Reading mutations in a nanobody against a Legionellales peptidase domain

The target, a Peptidase S24/S26A/S26B/S26C domain-containing protein from a Legionellales bacterium: MSDSVNEVPFLALIGNSTVNSAIEYVETSVDVSDNAFAVKAENDAFEPVISKDCTLIVEPNAELKEQSFAVIEHGGKQGIYFVKQNDAQEYIVTSNFVDNQYSKLMDESTIKGMVVQVKRLLDQ

The starting nanobody: QVQLVESGGGLVQAGGSLRLSCAASGSDFPPLIMGWYRQAPGKQRELVAAIYSNGIINYADSVKGRFTLSRDNAKNTVYLQMNSLKPEDTAVYYCNVAQKRQYWGQGTQVTVSS

A model of the two together, with the target as the first chain:
Amino acid sequence: MSDSVNEVPFLALIGNSTVNSAIEYVETSVDVSDNAFAVKAENDAFEPVISKDCTLIVEPNAELKEQSFAVIEHGGKQGIYFVKQNDAQEYIVTSNFVDNQYSKLMDESTIKGMVVQVKRLLDQ
Amino acid sequence: QVQLVESGGGLVQAGGSLRLSCAASGSDFPPLIMGWYRQAPGKQRELVAAIYSNGIINYADSVKGRFTLSRDNAKNTVYLQMNSLKPEDTAVYYCNVAQKRQYWGQGTQVTVSS
């Protein structure tokens, strides 16, 4: 029987969000580890792939892969980044699809997890 | 499976202090969220303080400025320093680990006498 509901808690990203007075959970149908969490896309940096206010399910145990989104801690702040590889097979990241600026993933950066599900609001 | 070991409750006079601790075991990773809830007789269980794996700490308004939550990641242990205790802080305090599943301690009684 596989009718169990999976839930993961929302985490506020350091430097980008206000902290709520209670822990909020969101349902997910994706099998995720016990340390999986949800974050909200608070801007349109990655439109139309990730819409503002989408919920992103993040898996810390997933391997880093190119052409994927990740939550990365960088310089004491956390944010959503798109990850790809350059011609030298080094990982490079961007915080938006607007200015086409990629930076090399630095040793001091910490990958908090890979986005494994995007939950979108449906228009009426 | 996560197991929680709580300590530090007891009886204290108003204005006094107590320090609660809770150690989590049975996980290979630091827990995503650790913290404390409390429940007074006839009331719903309420959040007191929680610390997230990214270091953000959330306090209930009623305890902000008086209680301090801290964490030792190497030991998967959280500490709740409770200062300036009031009779209305009297409750059973429950350690909580919140990941995909929530885990709860057995509870420890805190009683603040006037």

The site comprised the target's loop residues F10 to I23 and V32 to A36, with nearby strand residues and an additional loop residue, N61. All structures and binding effects here were predicted by a model, and none is an experimental finding. Both chains are numbered sequentially, without an antibody numbering scheme, and every mutation is in the binder.

The first variant was I33W, in CDR1. The starting design could not be placed reliably on the target, so I33 had no known partners. What I33W did to predicted binding was weaken it. The larger aromatic side chain left the placement uncertain, with no contacts to explain the loss.

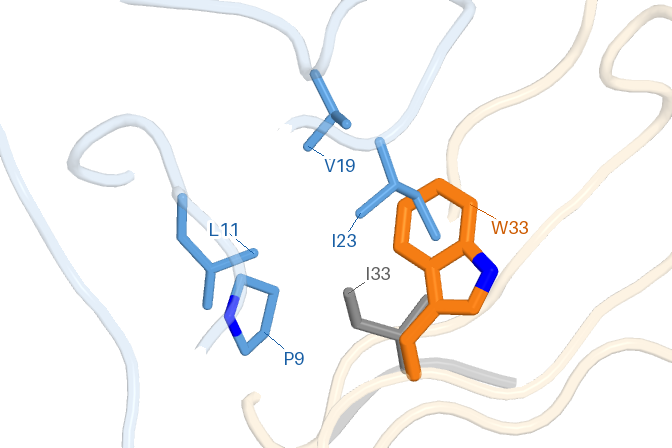
I33W near target P9, L11, V19 and I23, with the old side chain gray, the new one orange and target residues blue. Throughout, dashed lines are the polar contacts of just the one model drawn; the discussion ignores those that don't recur across predictions.

I33V shortened the same isoleucine by one carbon. Of the two, the starting design and this variant, the better predicted binder was the starting design. The pose again stayed unresolved. Neither a larger nor a smaller side chain had helped, hinting that isoleucine was about the appropriate size.

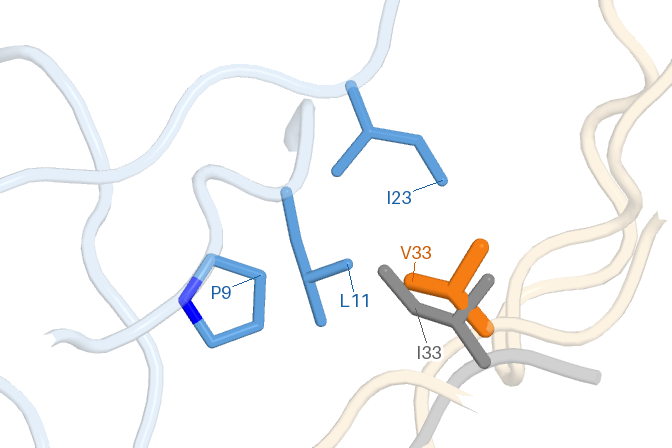
I33V near target P9, L11 and I23.

Y52Q replaced a CDR2 tyrosine, also without established contacts, with glutamine. With this mutation, binding was predicted to be far better. The nanobody now had a defined position, with Q52 lying against target L11 and A12 and hydrogen bonding to the A12 backbone. A slim, flexible amide probably reached that backbone more easily than a rigid ring could. This became the best design so far.

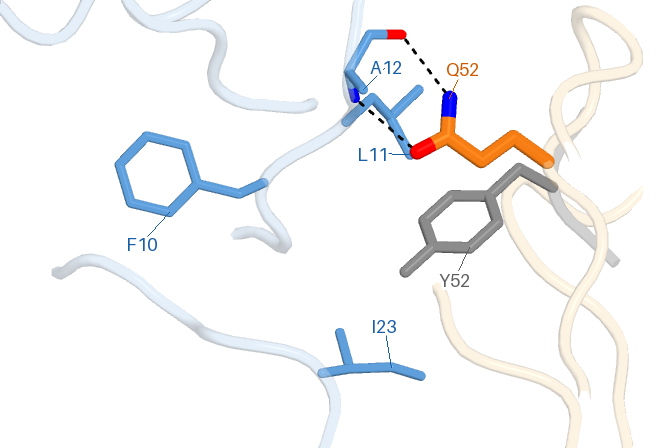
Y52Q with target F10, L11, A12 and I23.

F29Y added a hydroxyl to a CDR1 phenylalanine that rested against target N35. Its predicted effect was to leave binding about as it was. The tyrosine kept the same contact, and its hydroxyl found no evident partner. F29 was retained.

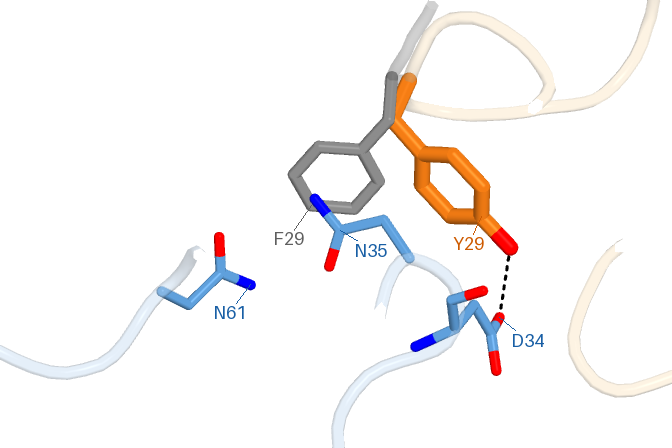
F29Y with target D34, N35 and N61.

Q99L and R101K came together in CDR3. Binder Q99 had hydrogen bonded to target N35 and, through a backbone bond, to Y25, while binder R101 only grazed Y25. Between the best design so far and this variant, the model favored the variant. L99 kept the backbone bond and lay against target N35, and K101 remained peripheral. Binder F29 also gained contact with target D34, and binder Q102 with target I23. The loops may have seated more closely, though neither mutation could be credited alone. Both were carried forward.

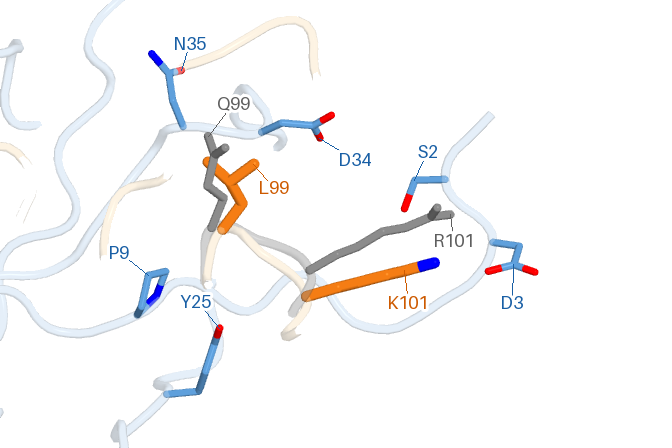
Q99L and R101K with target residues including P9, Y25, D34 and N35.

A98P changed a CDR3 alanine that only brushed target I23 and Y25. With proline there, binding was expected to be far poorer. P98 pressed against both residues and made a backbone hydrogen bond with Y25, and other contacts appeared. However, binder L32 lost target P9 and N35, and binder F29 lost D34. The rigid proline may have shifted the nanobody, buying local contact at the expense of CDR1.

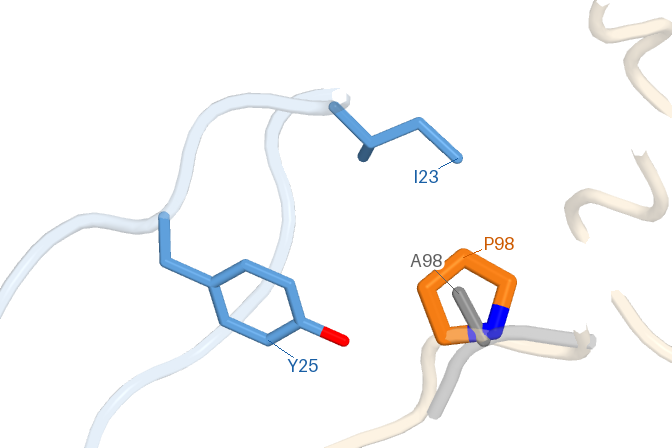
A98P with target I23 and Y25.

The next variant combined N54S in CDR2 with Q102I in CDR3. Binder N54 had hydrogen bonded to the target's A12 backbone and to Q78, and binder Q102 had rested on target I23 and Y25. What the pair did to modelled binding was weaken it greatly. S54 touched target I14 but made neither bond, I102 kept only Y25, and binder I56 lost target L13. A new bond from binder N58 to the target's N20 backbone did not compensate. Serine was plausibly too short to bridge both partners, but either mutation could have contributed.

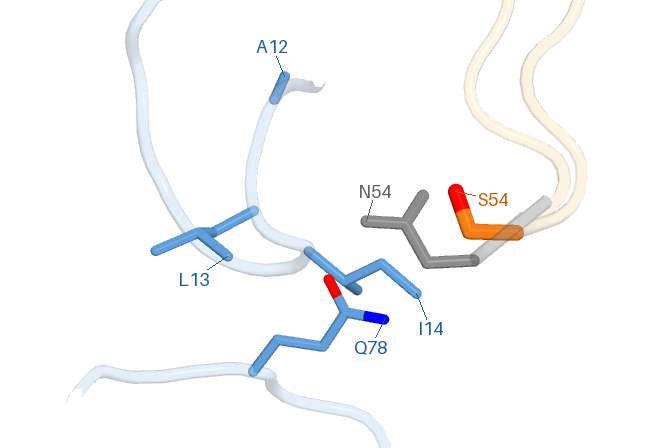
N54S with target A12, L13, I14 and Q78.

A98S put a hydroxyl on the alanine beside target I23 and Y25. Of the two designs, the best so far was predicted to bind better. S98 hydrogen bonded to Y25, and binder K100 gained a salt bridge with target D34. Yet binder L99 lost its backbone bond to Y25, and binder L32 lost target F37. As with proline, new contacts seemed to come at the cost of established ones.

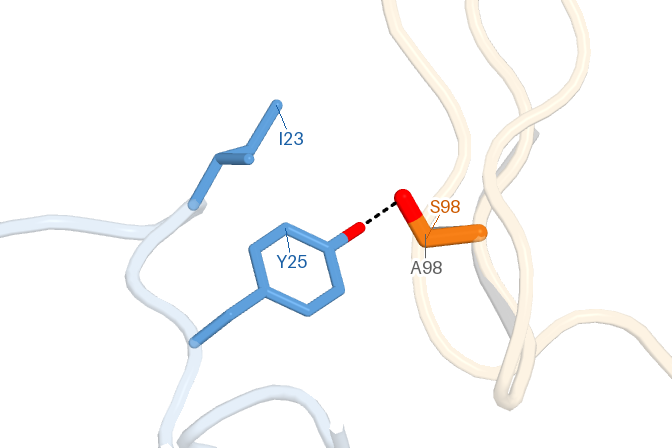
A98S with target I23 and Y25.

Q52Y and N58K were made together in CDR2. Binder Q52 had contacted target L11 and A12, bonding to the A12 backbone, and binder N58 had touched target V19. Binding was predicted to be far poorer. Y52 kept only L11, and K58 merely skimmed target N16 and T18. Binder N54 also lost its bond to target Q78. This agreed with the earlier preference for glutamine at 52, although the lysine's share could not be separated.

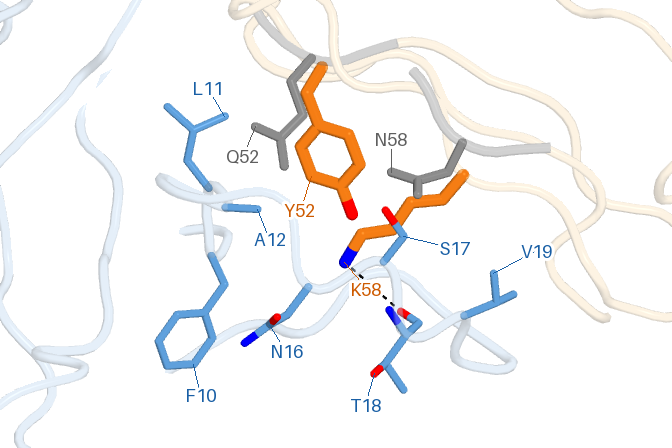
Q52Y and N58K with target residues including L11, A12, N16, T18 and V19.

Y59L replaced a CDR2 tyrosine that had only slight contact with target N20. The mutation left computed binding essentially unchanged. L59 had no consistent partner, suggesting that this position lay at the margin of the interface. Y59 stayed.

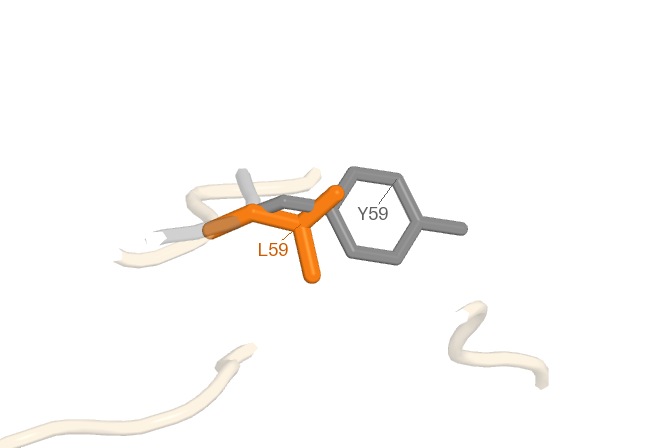
Y59L, with no target residue close enough to be drawn.

N54Y put a ring in place of the asparagine that bonded to the target's A12 backbone and Q78. Of this variant and the best design so far, the latter was by far the better predicted binder. Y54 lay against target K112 and made neither bond. With serine also missing both, the likely requirement was an amide of suitable reach, able to donate and accept hydrogen bonds.

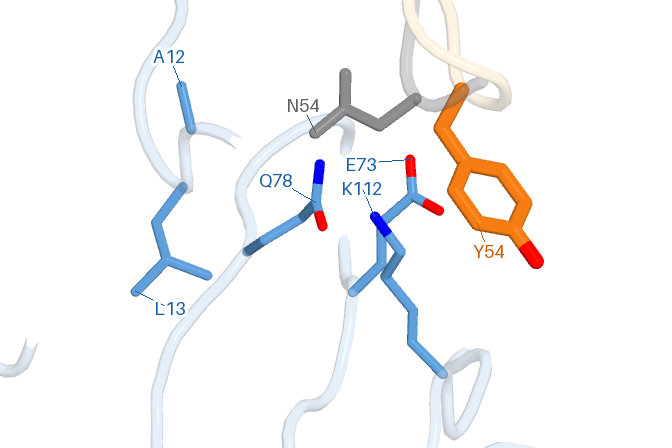
N54Y with target A12, L13, E73, Q78 and K112.

F29Y was then made in the design carrying L99 and K101, where binder F29 touched target D34 as well as N35. Here binding was predicted to be better. Y29 kept both contacts and hydrogen bonded to target N61, although binder N58 lost target V19. The CDR3 mutations may have positioned the ring so that its hydroxyl could reach a partner, which would explain why the same mutation had been neutral before. This became the best design so far.

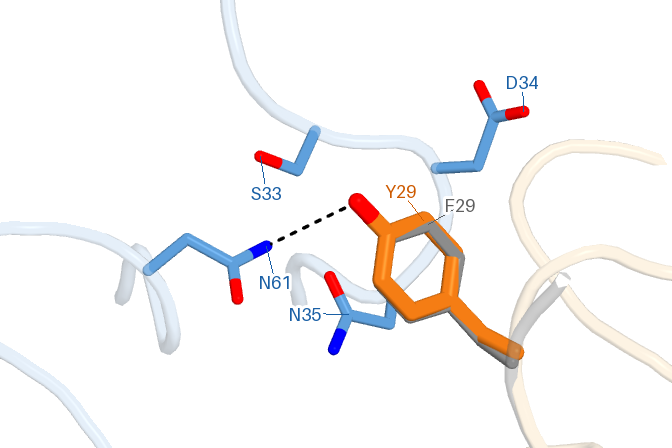
F29Y with target S33, D34, N35 and N61.

K100L changed a CDR3 lysine that lay along target V32 and D34 and hydrogen bonded to the V32 backbone. What it did to predicted binding was weaken it sharply. The model could no longer place the nanobody with confidence. Leucine lacks the amino group that can bond to a backbone carbonyl and complement a nearby aspartate, which probably mattered beside this acidic loop.

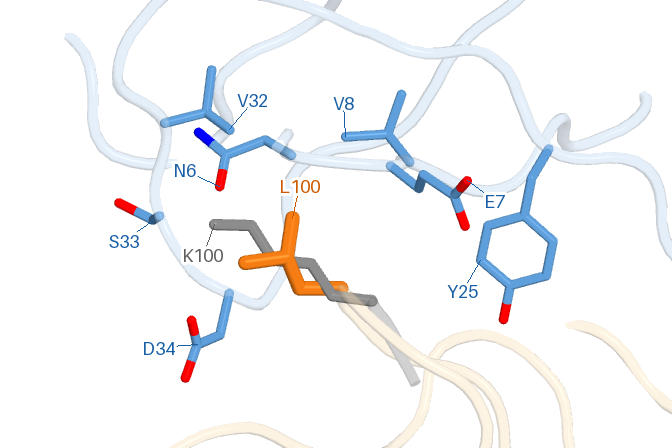
K100L with target residues including Y25, V32, S33 and D34.

Y29M replaced the tyrosine that contacted target D34 and N35 and bonded to N61. Between the two designs, the predictions strongly favored the best so far. M29 held no lasting contact, even as binder D28 reached target D34 and binder Y37 bonded to the target's I23 backbone. A flexible methionine presumably could not substitute for either the flat ring or its hydroxyl.

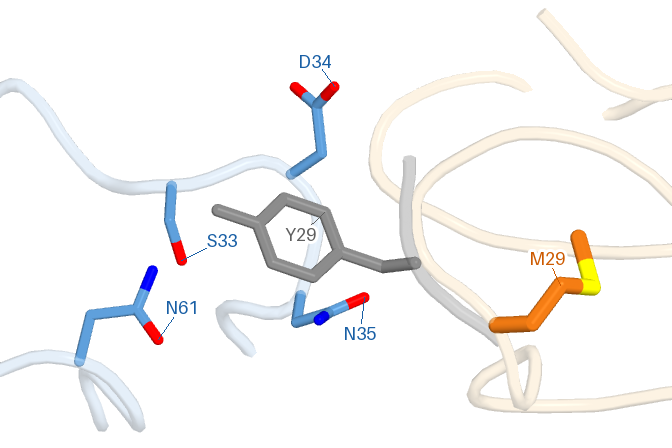
Y29M with target S33, D34, N35 and N61.

L99W enlarged the leucine that lay against target N35 and made a backbone bond with Y25. Binding was expected to be far poorer. W99 preserved the bond but exchanged N35 for D34. The indole may have been too bulky for the space beside N35, though this modest change in contacts did not fully explain so large a loss.

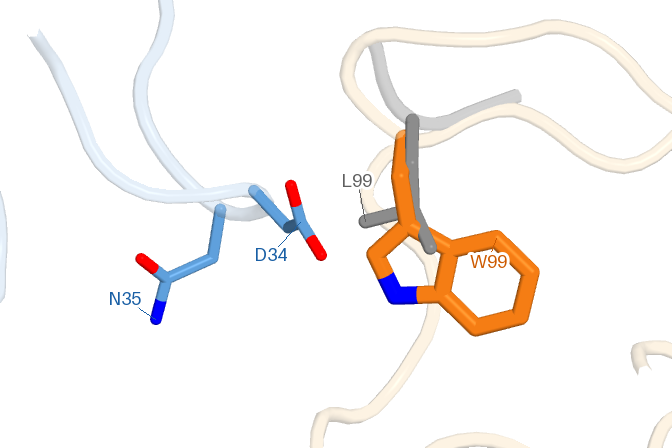
L99W with target D34 and N35.

L32W changed a CDR1 leucine nestled among target P9, L11, N35 and F37. Its predicted effect was to weaken binding severely, and no dependable pose remained. Tryptophan is also hydrophobic, so the likely problem was fitting its broad ring into a patch that suited leucine.

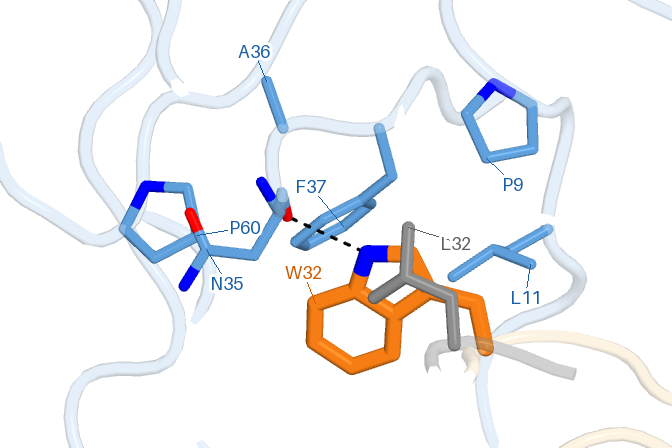
L32W with target P9, L11, N35, A36, F37 and P60.

L99R introduced a long, charged side chain where leucine had met target N35 and made the backbone bond with Y25. The best design so far was much the better predicted binder. R99 only skirted target P9, Y25, D34 and N35, forming no salt bridge with the aspartate. The Y25 bond disappeared, as did the bond from binder Y29 to target N61. Like tryptophan, arginine was probably too large to sit closely here.

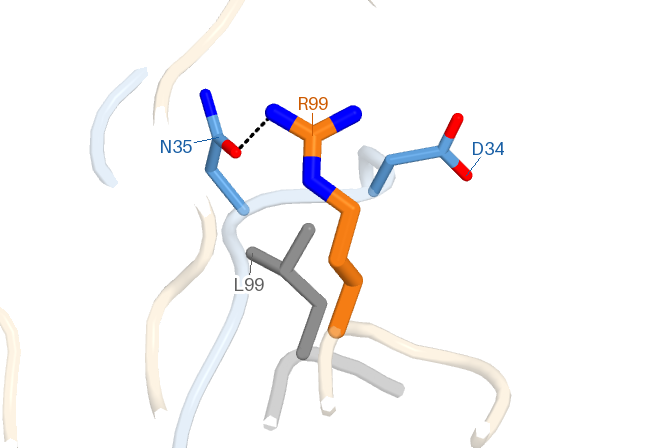
L99R with target D34 and N35.

L32R placed arginine at the leucine surrounded by target P9, L11, N35 and F37. Binding was predicted to be far poorer, and the nanobody's position again became uncertain. Burying a charge among mostly nonpolar residues is costly, and the extra length may have added the crowding suspected with tryptophan.

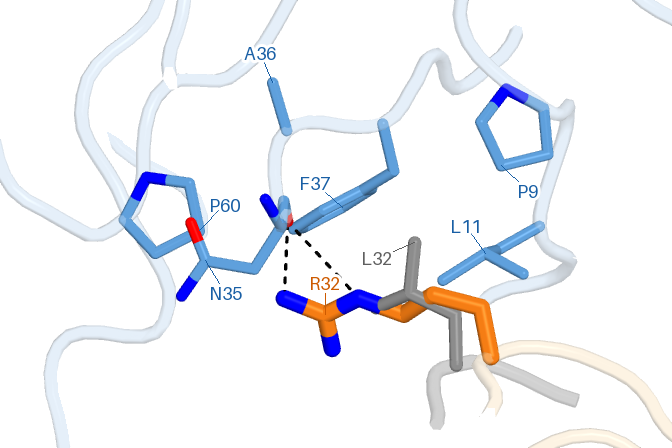
L32R with target P9, L11, N35, A36, F37 and P60.

The best design overall carried F29Y, Y52Q, Q99L and R101K. It had a confidently modelled interface and was predicted to bind far better than the start.

Its sequence: QVQLVESGGGLVQAGGSLRLSCAASGSDYPPLIMGWYRQAPGKQRELVAAIQSNGIINYADSVKGRFTLSRDNAKNTVYLQMNSLKPEDTAVYYCNVALKKQYWGQGTQVTVSS

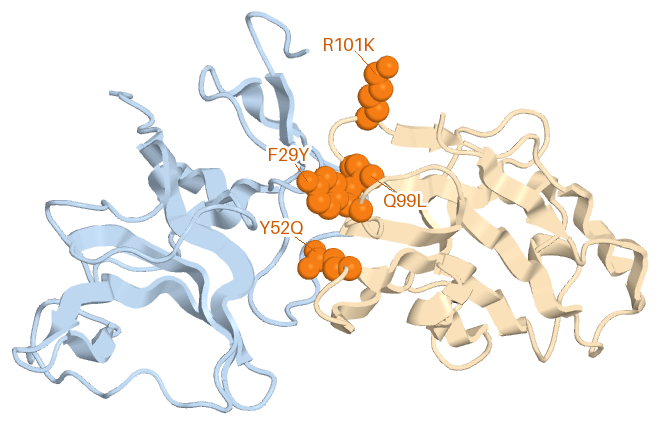
The final complex, with the target pale blue, the binder pale orange and side chains that differ from the start as orange spheres.

For this target, the predictions favored a medium-sized hydrophobic center bordered by well-placed hydrogen bonds. Binder L32 covered the target's P9, L11 and F37 patch, with binder I33 alongside on target L11 and I23. In CDR2, the amides of Q52 and N54 engaged the target's A12 backbone, with N54 also reaching Q78, while binder I56 lay along target A12 to G15. Around the target's V32 to N35 loop, the preferred binder residues were lysine at 100, leucine at 99 and tyrosine at 29, whose bond to target N61 appeared once the CDR3 mutations were present. Binder Q102 covered target I23 and Y25, and alanine remained the preferred choice at 98.

The predictions disfavored bulky or charged replacements at 32 and 99, resizing 33, aromatic rings at 52 and 54, methionine at 29 and leucine at 100. They also disfavored proline and serine at 98, where added local contacts came with the loss of others that appeared to matter more.